Researcher: The target is a PIN domain-containing protein from the Bacteroidota/Chlorobiota group: MPEVYLDTDVAFDIISKRSPYFETSVKLIDLFLKNKIELLFGECSLGNLFYLTFEIYKLEDSTKLLEDFTASCKIISGGKTALREALRSEFHDKEDALQYYTALNYGADYFITRNVKDYKKATENLQVLTPMEFLNSF

The starting nanobody, numbered sequentially, is: QVQLVESGGGLVQAGGSLRLSCAASGITVSRLSMAWYRQDPGKQRALVARIDTDGDTIYDDSVKGRFTISRDNAKNTVHLQMNSLKPEDTAVYYCNADLRIGYVEYWGQGTQVTVSS

Structure prediction before any mutation:
Amino acid sequence: MPEVYLDTDVAFDIISKRSPYFETSVKLIDLFLKNKIELLFGECSLGNLFYLTFEIYKLEDSTKLLEDFTASCKIISGGKTALREALRSEFHDKEDALQYYTALNYGADYFITRNVKDYKKATENLQVLTPMEFLNSF
Amino acid sequence: QVQLVESGGGLVQAGGSLRLSCAASGITVSRLSMAWYRQDPGKQRALVARIDTDGDTIYDDSVKGRFTISRDNAKNTVHLQMNSLKPEDTAVYYCNADLRIGYVEYWGQGTQVTVSS
């Protein structure tokens, strides 16, 4: 069963149902519902996700949406190892790096993000795809 | 095609027990929020118990300590164990499957529970 890491933006697209990402978000969850994939999300990014959901966007029905998302994902941790790798990496955005190394060290099969360009150096060991690129591979 | 089929309802004396079952096809019960709702004549359906994909449960206050929701992943079924039944528990009970982030909600046809004094 492919294990698929969702970056914070993709996770928030799923939770917020925002355009133009709505259709791809629904398709990703449908694969999960049909037992085609497992979903991963980093503990390192929960704070950002909560802040976006409760404080910045103040989503309607936000508690239920977060309950559904977090119950549908395996929440994974990278610890100090992923932290050190992220800080020492050539990534411009160190939060992106932290998510990437969390997923890589866990052994994720795919890393899903809207900004594949930010991860060019990273693709040698973990496939980095947009939601649409990943869905087209199914 | 998704289908939820309830069973286990019926007539029971006050103080007795019933075990409701919800057999699911077309979905996997561990990947949705599964719930039991009740409906009284002329009223909207009300939550009785819910079990999420992590196995966490929520109960209506009126049934806490008497009812237990559980999930059997191998049989793709959800159960409601109803103990210490009261006449007030008389209602049609519905199985529900829901995942808001996936835009899905499914309902069974309902099963009647009647508790006589």

Modeller: Every structure and binding outcome here is a computational prediction, not a measurement.

Researcher: What is your best estimate of how the binder mutations R31S and I101V together affect binding?

Modeller: They weaken it greatly, by this estimate. R31 in CDR1 forms a salt bridge with target E38 and hydrogen bonds to N35 and the backbone of F32 and I37. I101 in CDR3 nestles among target I14, I29, L65, D68 and F69. Both replacements are shorter, and the mutant has no reliable pose, but their effects cannot be separated.

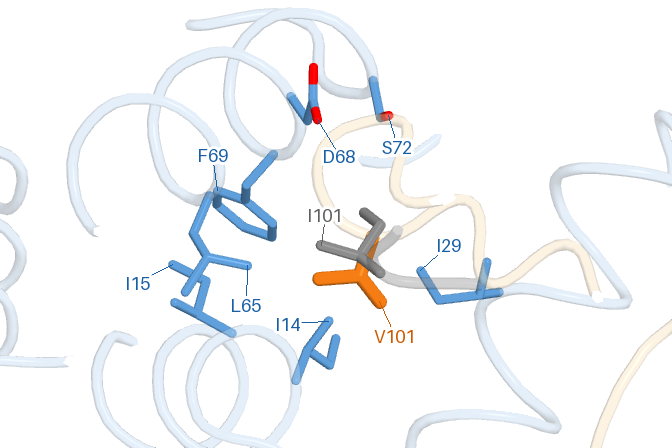
I101V near target I14, I29, L65 and F69, with the old side chain gray, the new one orange and target residues blue. Here and below, any dashes link polar atoms that lie close in one sampled model; some don't hold up in repeat predictions, and the text doesn't count them.

Researcher: Is D98I, in CDR3, an improvement or a regression?

Modeller: A predicted regression. D98 lies near the like-charged target D68, while isoleucine finds no stable partner. Binder R100 gains a salt bridge to D68, but CDR2 loses contacts with target A71. Removing an apparent repulsion is not enough.

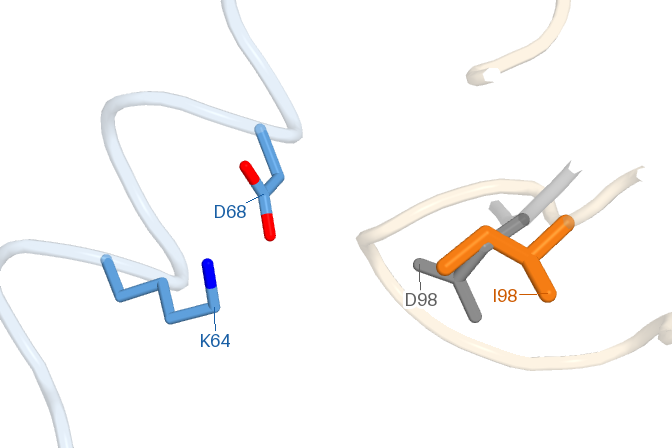
D98I with target K64 and D68.

Researcher: What happens with D98G and Y103G together?

Modeller: Binding probably deteriorates. G98 makes no lasting contact. Y103 in CDR3 rests against target K17, F22 and V26, whereas glycine only grazes V26. The lost packing may matter, though two glycines could also loosen the loop.

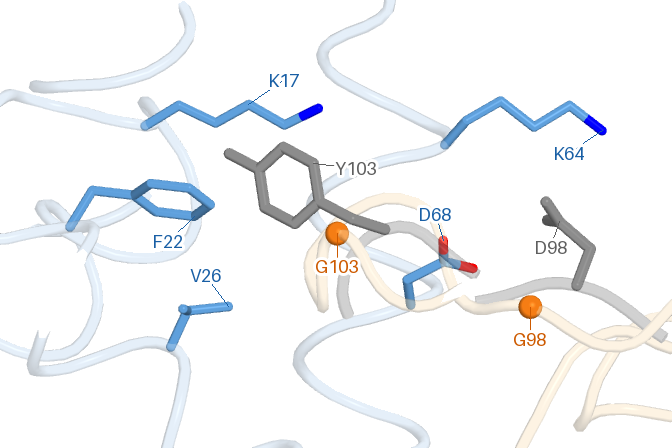
Y103G and D98G with target K17, F22, V26, K64 and D68.

Researcher: Does T53I, in CDR2, strengthen, weaken or preserve binding?

Modeller: It strengthens it, by this estimate, and becomes the incumbent. Threonine touches target A71 and hydrogen bonds to its backbone. Isoleucine keeps only the packing, suggesting that a larger nonpolar surface suits this alanine better than a hydroxyl.

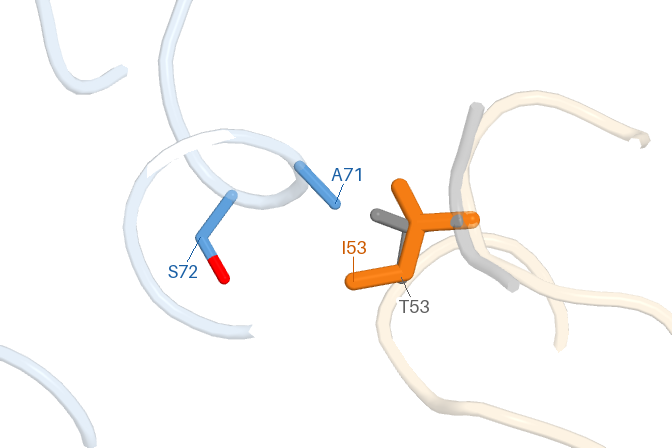
T53I with target A71 and S72.

Researcher: How does D98W compare with the new incumbent?

Modeller: It is predicted to perform on par, so D98 stays. The charge near target D68 disappears, but tryptophan makes no consistent contact. Elsewhere, binder T28 gains a backbone hydrogen bond with target L33, while binder D54 slips off target A71.

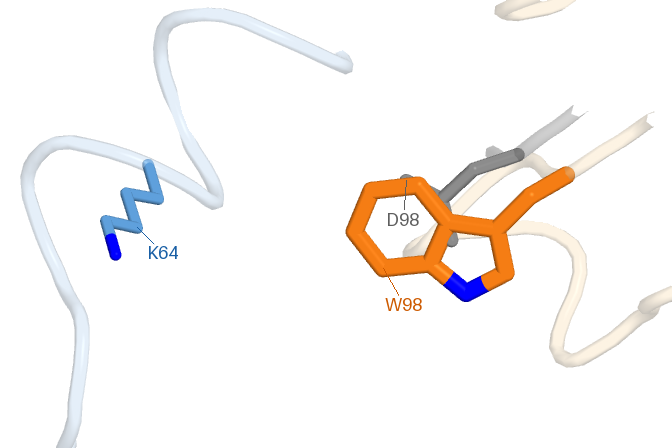
D98W with target K64.

Researcher: What happens when CDR3 carries G102E?

Modeller: Binding probably deteriorates sharply. Glycine just brushes target I29, and with glutamate no dependable pose emerges. This spot may lack room for a side chain, and a charge would be poorly suited to its hydrophobic neighbour.

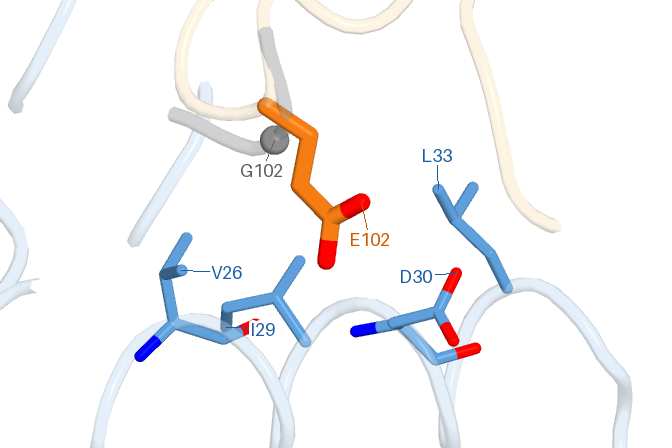
G102E with target V26, I29, D30 and L33.

Researcher: What is your estimate for V104I, also in CDR3?

Modeller: Weaker predicted binding. Both valine and isoleucine lean on target L33, so the contacts do not explain the loss.

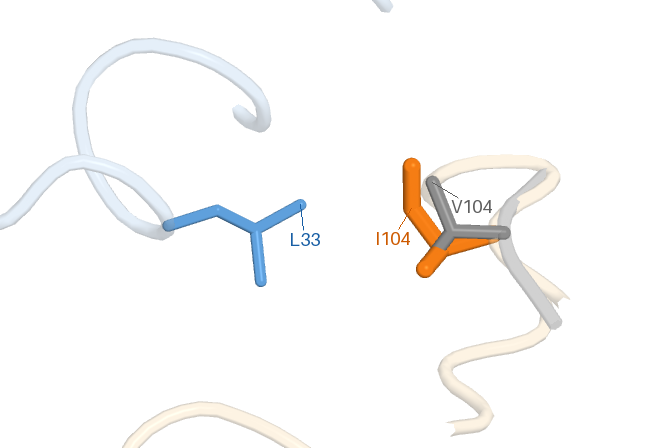
V104I with target L33.

Researcher: Is G26L, in CDR1, an improvement or a regression?

Modeller: A predicted improvement, and it is carried forward. Glycine has no regular partner, and leucine only skims target L33 and K34. However, binder T28 gains a backbone hydrogen bond with L33, and binder D98 no longer sits near target D68. The benefit may be indirect, through how the loops settle.

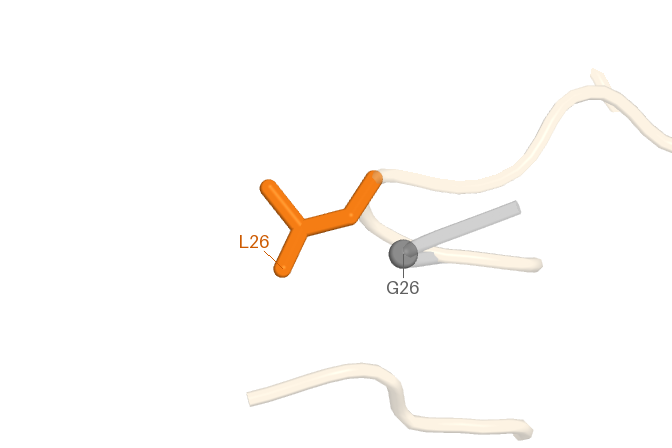
G26L, with no target residue close enough to be drawn.

Researcher: What happens with I27T in CDR1 plus I53V in CDR2?

Modeller: Binding probably deteriorates substantially. Position 27 meets the target only lightly with either residue, while the shorter V53 loses its hold on target A71. The backbone bond between binder T28 and target L33 also goes, and new polar contacts elsewhere apparently fail to compensate. Either mutation could be responsible.

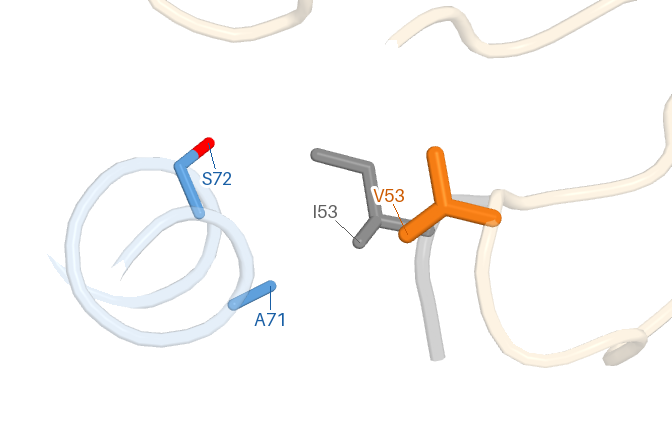
I53V with target A71 and S72.

Researcher: Does G102I strengthen, weaken or preserve binding?

Modeller: It weakens it, by this estimate, even though isoleucine packs against target V26 and I29, which glycine hardly reaches. With both a charged and a nonpolar replacement faring worse, I infer that the loop needs glycine's small size or backbone freedom.

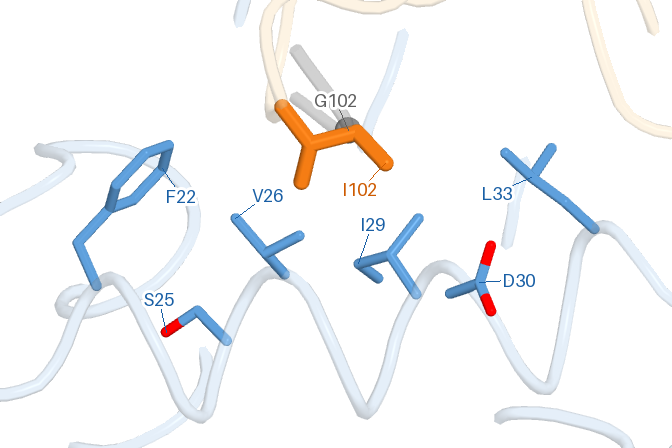
G102I with target F22, V26, I29 and L33.

Researcher: How does R31W compare with the incumbent?

Modeller: It is a large predicted regression, with no credible pose. Tryptophan lacks arginine's charge for target E38 and its several hydrogen-bond donors for N35 and the nearby backbone, which likely explains the drop.

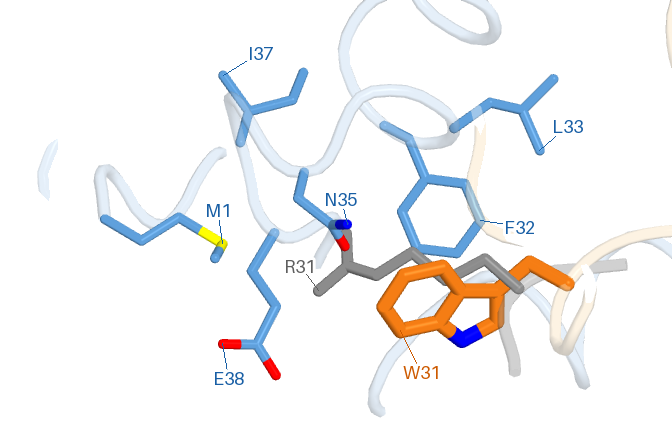
R31W with target F32, L33, N35, I37 and E38.

Researcher: What happens with T28W in CDR1 and R100V in CDR3?

Modeller: Binding probably deteriorates severely. W28 lies against target K34 and N35 but lacks threonine's backbone bond with L33. V100 touches target D68, giving up arginine's backbone bond to it and the salt bridge with D61. CDR3 also shifts, taking binder I101 off target I29. Neither mutation can be singled out.

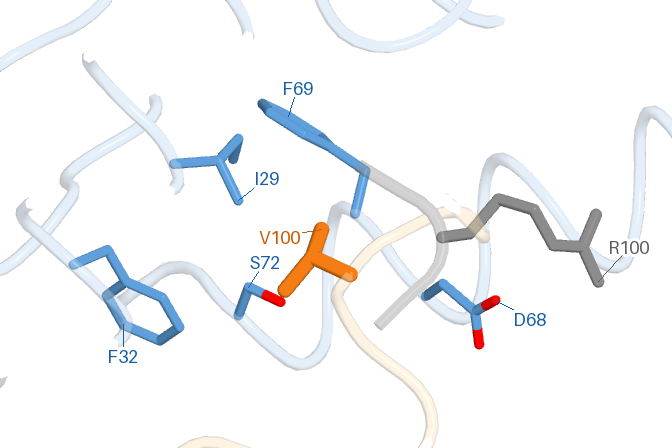
R100V with target F32, D68, F69 and S72, the old binder laid onto the new pose.

Researcher: What is your estimate for D54S, in CDR2?

Modeller: Predicted binding is preserved, and the incumbent stays. Aspartate and serine both make only glancing contact with target A71, so the charge seems to matter little.

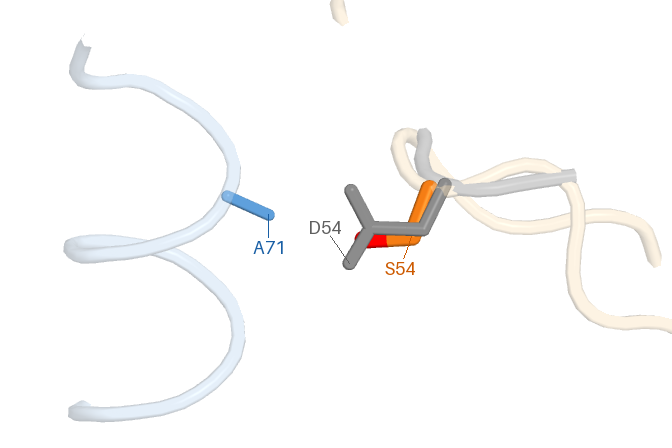
D54S with target A71.

Researcher: Is R31K an improvement or a regression?

Modeller: A predicted regression. Lysine keeps the salt bridge with target E38 and the hydrogen bonds to F32, N35 and I37, but no longer packs against L33 and N35. Arginine's broad, flat tip appears to offer a fit that charge alone cannot.

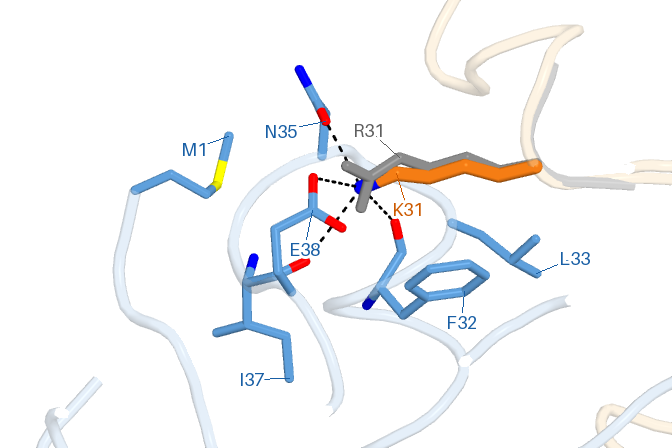
R31K with target F32, L33, N35, I37 and E38.

Researcher: What happens with T28F and Y103Q together?

Modeller: Binding probably stays level, so neither is kept. F28 retains the backbone bond with target L33 and adds packing against K34 and N35. Q103 still meets target K17 and F22 but loses V26. The changes may offset each other, or both may be minor.

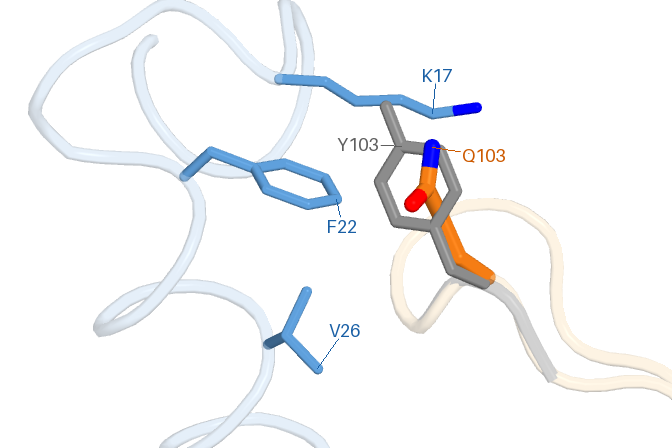
Y103Q with target K17, F22 and V26.

Researcher: Do L32I in CDR1 and R100A in CDR3 together strengthen, weaken or preserve binding?

Modeller: They strengthen it, by this estimate, and both are kept. I32 sits against target L33, as leucine does. A100 loses the salt bridge to target D61 and trades packing on L65 for K64, but keeps the backbone bond to D68. Binder V104 comes away from L33. The salt bridge seems dispensable, though the contacts do not show which mutation brings the gain.

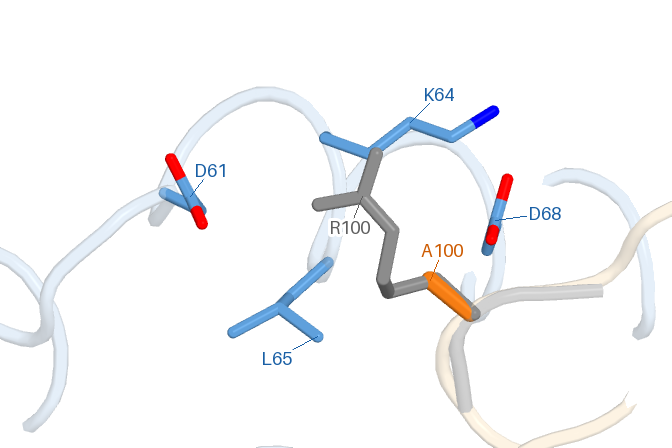
R100A with target D61, K64, L65 and D68.

Researcher: Which design is best overall?

Modeller: That mutant, carrying G26L, L32I, T53I and R100A. It has a confidently modelled interface and is predicted to bind far better than the start: QVQLVESGGGLVQAGGSLRLSCAASLITVSRISMAWYRQDPGKQRALVARIDIDGDTIYDDSVKGRFTISRDNAKNTVHLQMNSLKPEDTAVYYCNADLAIGYVEYWGQGTQVTVSS

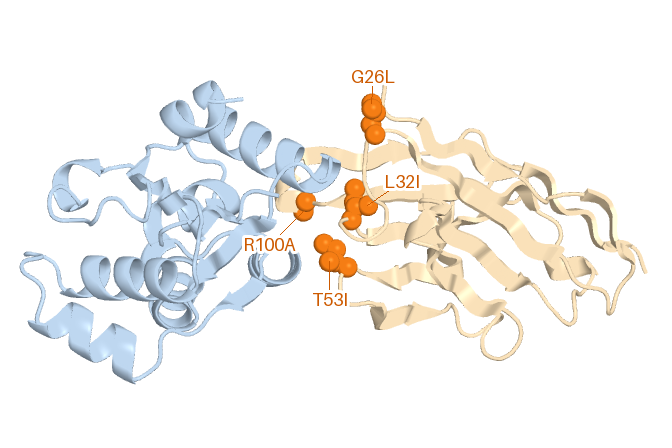
The final complex, target pale blue and binder pale orange, with side chains that differ from the start as orange spheres.

Researcher: What does this target want from a binder?

Modeller: The predictions favor arginine at binder position 31, facing target E38, N35 and the backbone of F32 and I37. The best design also sets hydrophobic I101 among target I14, I29, L65 and F69, nonpolar I32 and L99 against target L33, and Y103 against target K17 and F22, where glutamine may also serve. Isoleucine is favored at 53, facing target A71, and leucine at 26, perhaps indirectly.

Backbone hydrogen bonds from binder 28 to target L33 and from binder 100 to target D68 look worth preserving, and alanine can suffice at 100. The predictions argue against replacing binder R31 or G102, or enlarging V104, and show no reward for simply removing the negative charge at binder 54 or 98.